Q: The target is a DUF411 domain-containing protein from Rhizobium.

Target sequence: MWLNPNGRKDEHAASSFYVPVTGVVAFVARSSTASQVRMDIYKDPDCGCRGAWAAVMVDSDFNVVVRAEDFIAIKVKLGIPEKMQGCHTAVVGDYFFEGHVPLGAVERLLNEKSAIAGLAVPGMPRGSLGMGDDPTAAFEVYSLNRPDMEPSLYMRMGS

Starting binder: SDELLRDIVEIFEENGLPELAEKTIRQYKRRLRRGKLSENPSEEEIKQFMLIMLELYGDIPTKEAEEIIEEFLKRLRRKRRRQQ

Predicted complex (target, then binder):
């Protein structure tokens, strides 16, 4: 699995560090594949959030694919409880990110690879990622896991 | 290619979105360098790139963005037929 140093900032400076384990398979990688994380974003085409969250994901080196017309169906397929739903759903591999999940939380889960289904920020809290800056904003990020999808506190943002 | 990028910027300008020009150029070249956009992109790749620029950076509703993209793809097909 894998991945090539594809224009991540530190990879332009970095380097051959990712080359080393060519041993068994000198493959046509794709040396590149691990660094290009595909993210499918399903958004309400009429949502006032306008995609600022998604633009941050684009700027953070995700390979974003925009999906407009499946956005309600994906929430049903993933089993996201109605009370946990936001205006968009992002999917990375087997994980989902529902609503305005902070970039730090997205990156934390993808790095930890915890055995959960995904993260959610219900609604559109003021000051959450993509909803304008508000230094006084406070909101919770919930984790959801199968089979019951009951929310658990994953991270608290703000004071 | 440079010609495709220029044509994309041009239709954005025609539709009242000149402020997207620099961002479009920057993102197009970044995506080429990172392998997220082919050197000879398919129509689907072009559509996804233009959706990203129009909806995410340009704040354009999906239906309006799709109309701009559809007009662009019609022009592209005509141009490619003339070159045959």

A: All structures and binding effects described here are computed predictions, and none has been measured.

Q: What does Pro61→Val do to the binder?

A: The score is essentially unchanged, so the starting design remains the baseline. The mutation replaces a rigid loop residue with a branched one, but neither version settles into a reliable position on the target.

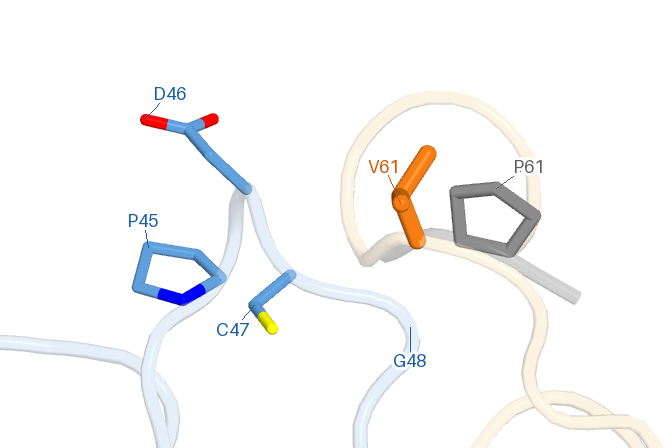
Binder Pro61→Val with target Pro45, Asp46, Cys47 and Gly48; in the close-ups, the old side chain is gray, the new one orange and target residues blue. These views use one predicted model apiece and draw its polar contacts as dashes; the text goes by what most predictions agree on, which may be fewer bonds.

Q: How about Tyr57→Asp + Glu66→Phe?

A: The pair is a predicted loss and is dropped. Helix 3 trades an aromatic ring for a charge, and helix 4 does the reverse. With no dependable binding mode before or after, contacts cannot explain the result.

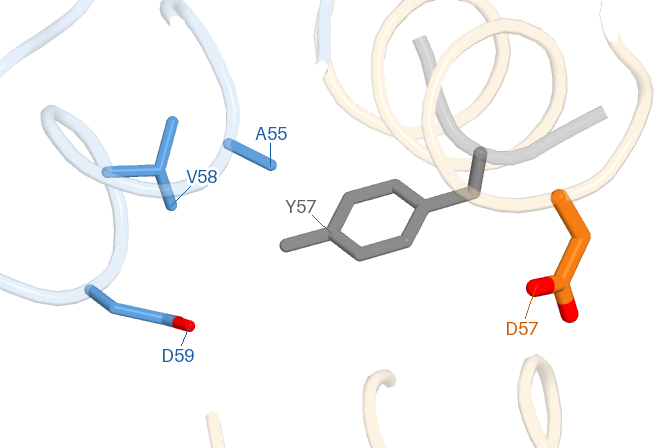
Binder Tyr57→Asp with target Ala55, Val58 and Asp59.

Q: And Asp59→Ser + Glu66→Asp?

A: The calculation shows no real preference, and the baseline stands. Removing a loop charge and shortening an acidic side chain in helix 4 leaves the binder's placement as uncertain as before.

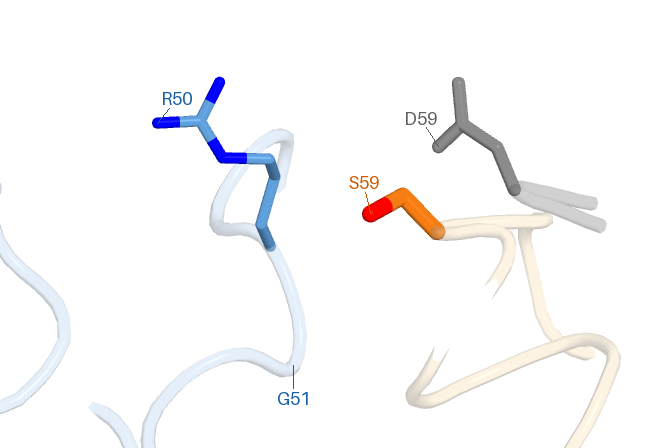
Binder Asp59→Ser with target Arg50 and Gly51.

Q: What comes of Lys36→Arg + Leu56→Phe?

A: A large predicted gain, and this becomes the baseline. The binder now has a well-defined position. Its loop residue Arg36 forms a salt bridge with target Asp61, hydrogen-bonds to the backbone of Ser35 and Asp61, and rests against Asn63. Phe56, in helix 3, sits against target Ile41, Lys43, Ala54, Ala55 and Val66.

Arginine offers more hydrogen-bond donors than lysine, and a broad ring plausibly covers that mostly nonpolar patch better than leucine. Since the mutations arrive together, neither can claim the gain alone.

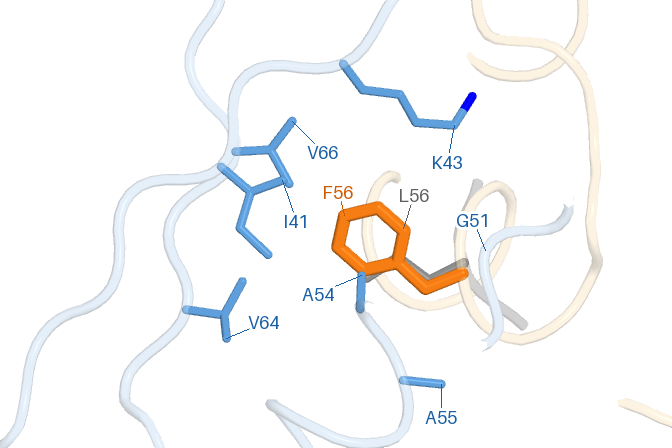
Binder Leu56→Phe with target Ile41, Lys43, Gly51, Ala54, Ala55, Val64 and Val66.

Q: What about Arg78→Glu?

A: It is about level by the score and is not kept. This helix 4 position makes no lasting contact with the target with either charge, which may be why the reversal matters so little.

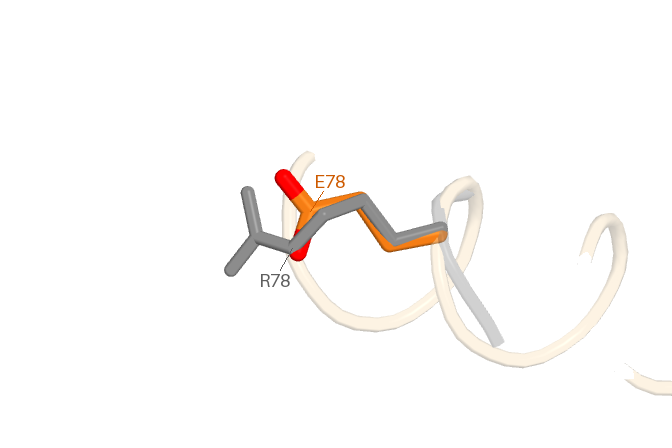
Binder Arg78→Glu, with the old binder laid onto the new pose and no target residue close enough to draw.

Q: How does Arg34→Ala + Phe56→Gln fare?

A: It is strongly disfavored by the calculation and is discarded. Binder Arg34, in helix 2, forms a salt bridge with target Asp61 that alanine cannot make, and polar glutamine seems a poor substitute for the ring on the patch around target Ile41 and Val66. The binder no longer docks reliably, though either mutation or both could be responsible.

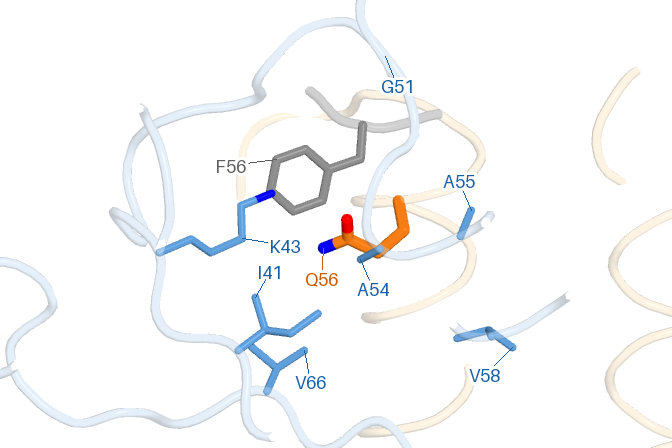
Binder Phe56→Gln with target Ile41, Lys43, Gly51, Ala54, Ala55, Val58 and Val66.

Q: And Arg34→Asn + Arg36→Gly?

A: This is a much poorer predicted binder, so the baseline holds. Both arginines' salt bridges to target Asp61 vanish, along with Arg36's hydrogen bonds to the target backbone. Asn34 only grazes target Gln36 and Asp61, and Gly36 just brushes Gln36. Binder Gln48 also stops packing against target Val66. Long, positive side chains appear to suit the area around Asp61, although this step cannot separate the two.

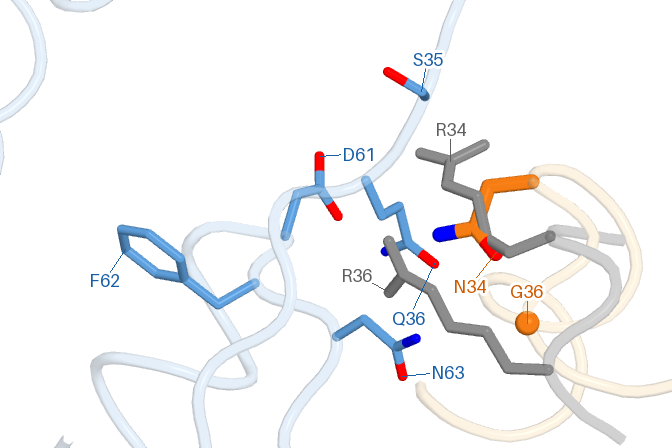
Binder Arg34→Asn + Arg36→Gly with target Ser35, Gln36, Asp61, Phe62 and Asn63.

Q: What happens with Arg30→Gly?

A: A large predicted loss, and Arg30 stays. From helix 2, it hydrogen-bonds to the backbone of target Asp59 and lies against Asp61 in a salt bridge. Glycine keeps none of this. Binder Arg36 picks up a contact with target Gln36, while binder Gln48 loses its packing on Val66. The missing interactions probably matter, and glycine may also loosen the helix.

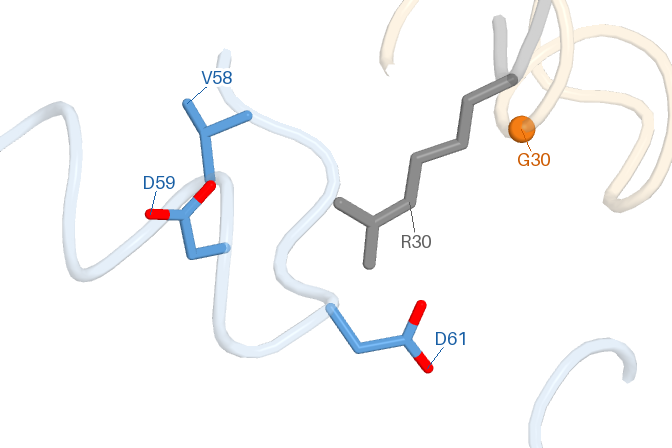
Binder Arg30→Gly with target Val58, Asp59 and Asp61.

Q: What does Gln48→Glu give?

A: It is far inferior by the score and is set aside. Binder Gln48, in helix 3, packs against target Val66 and hydrogen-bonds to its backbone; with glutamate, the binder has no reliable placement. The two are nearly the same shape, which suggests that the chemistry of the tip matters: an amide can donate a hydrogen bond, whereas a charged carboxylate cannot and is costly to bury.

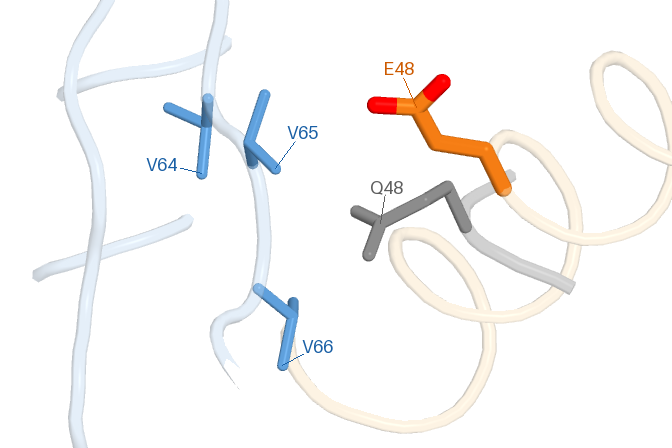
Binder Gln48→Glu with target Val64, Val65 and Val66.

Q: How about Glu55→Met?

A: That is a predicted gain, and it joins Arg36 and Phe56 in the baseline. The helix 3 glutamate makes only glancing contact with target Lys43, Gly51 and Val66, whereas methionine packs against Val66. A flexible, nonpolar side chain likely suits the valine better than a charge does.

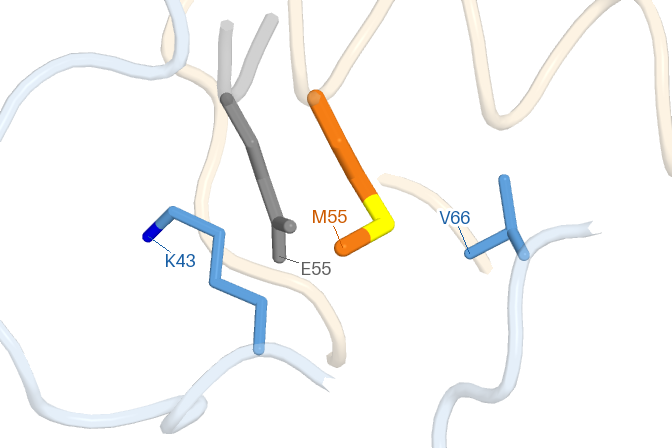
Binder Glu55→Met with target Lys43 and Val66.

Q: And Lys74→Arg?

A: The prediction hardly moves, and lysine stays. The mutation preserves the charge at a helix 4 position where neither residue consistently touches the target.

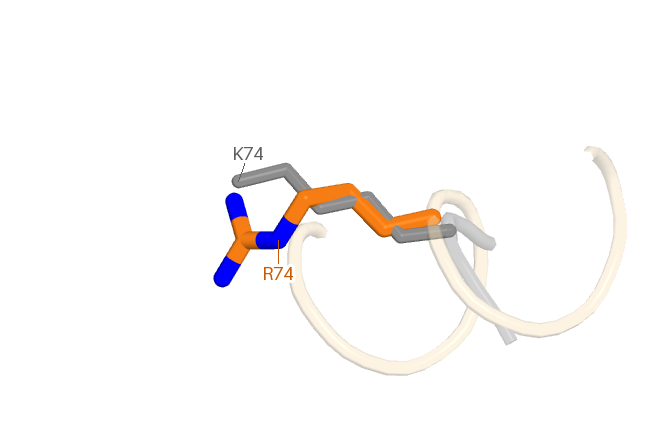
Binder Lys74→Arg, with no target residue close enough to draw.

Q: What does Arg78→Glu do now that Met55 is present?

A: It is again neutral by the score and is not adopted. Neither side chain engages the target steadily in this background either.

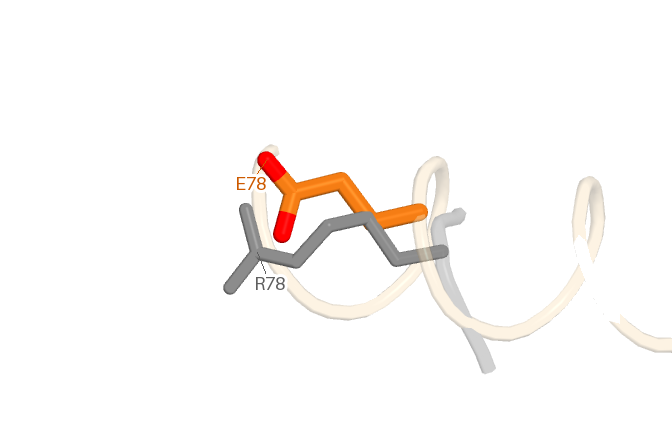
Binder Arg78→Glu, with no target residue near enough to show.

Q: What about Glu39→Val?

A: There is no appreciable predicted change, so the baseline remains. This binder loop position has no persistent partner on the target, whether it is acidic or nonpolar.

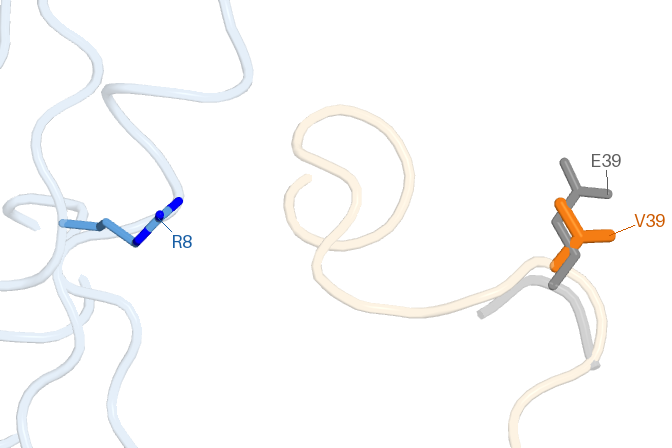
Binder Glu39→Val with target Arg8.

Q: How does Gln48→Val turn out?

A: The calculation disfavors it heavily, and it is rejected. In this baseline, binder Gln48 lies against target Val65 and Val66 and hydrogen-bonds to the Val66 backbone. With valine, the docking becomes uncertain. Nonpolar character alone seems insufficient, as valine is shorter and its side chain cannot hydrogen-bond.

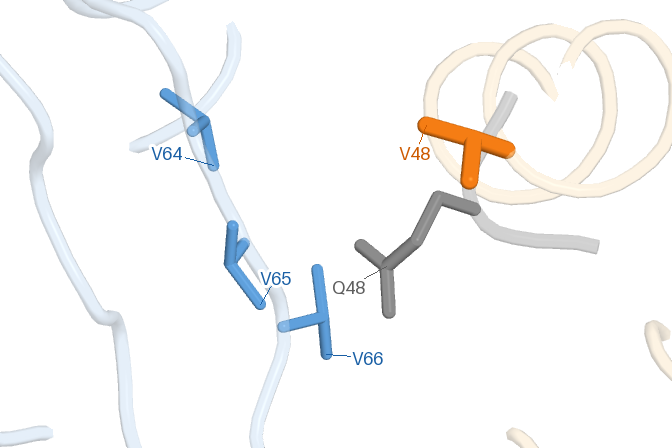
Binder Gln48→Val with target Val64, Val65 and Val66.

Q: And Gln48→Thr + Glu66→Met?

A: Together they are a large predicted loss and are not kept. The binder again lacks a dependable position. Threonine has a hydroxyl, but may be too short to reproduce glutamine's bond to the target Val66 backbone. Binder Glu66, in helix 4, only skims target Ala68 in the baseline. The earlier single mutations make position 48 the likelier cause, though Met66 may contribute.

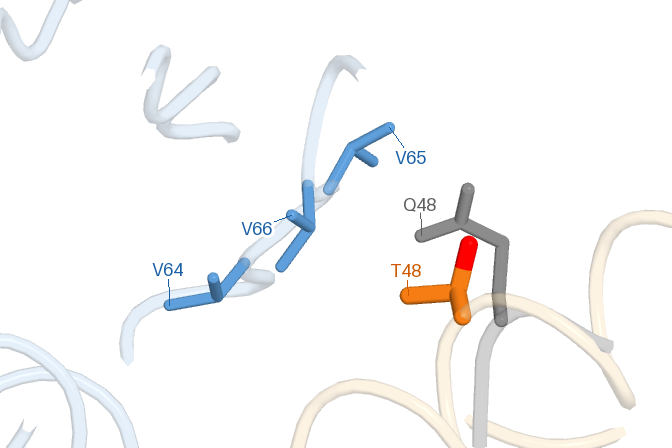
Binder Gln48→Thr with target Val64, Val65 and Val66.

Q: Which design is best overall?

A: The one carrying Lys36→Arg + Glu55→Met + Leu56→Phe. It is a far better predicted binder than the start, with a confidently modelled interface.

Final binder: SDELLRDIVEIFEENGLPELAEKTIRQYKRRLRRGRLSENPSEEEIKQFMLIMLMFYGDIPTKEAEEIIEEFLKRLRRKRRRQQ

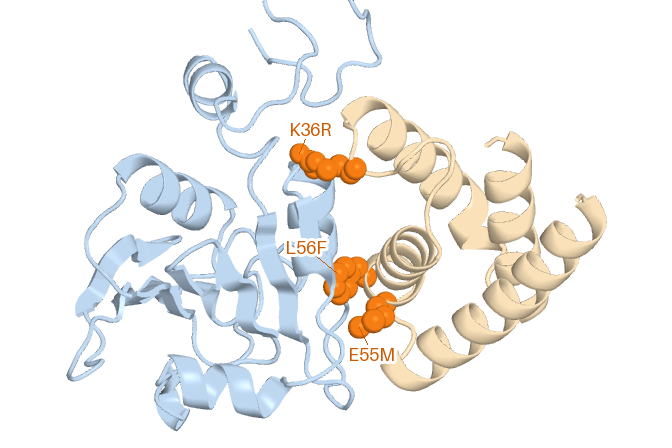
The final complex, with the target pale blue, the binder pale orange and the side chains that differ from the start as orange spheres.

Q: What does this target want from a binder?

A: The predictions favor nonpolar cover from helix 3. Binder Phe56 spreads its ring over target Ile41, Gly51, Ala54, Ala55 and Val66, with Leu51 and Met55 against Val66 and Ile52 against Val58. Beside them, position 48 favors glutamine, whose long, neutral amide reaches the Val66 backbone.

They also favor arginines around target Asp61. Binder Arg34 and Arg36 form salt bridges with it, and Arg36 also hydrogen-bonds to the target backbone. Arg30 appears worth keeping too, given the predicted cost of glycine there, although it is not among the final model's contacts.

Other contacts in that model are not tested individually: binder Gln27 and Tyr57 hydrogen-bond to target Asp59, Tyr57 also to the Ala55 backbone, and binder Asp59 pairs with target Arg50 and bonds to the Gly51 backbone.

The calculations argue against acidic or short side chains at binder position 48, against trading the interface arginines for small neutral residues, and against glutamate at 55 where methionine can pack. A polar residue at 56 is suspect, though it appears only in a paired mutation. The mutations at 39, 74 and 78, which lack steady target contacts, make little predicted difference.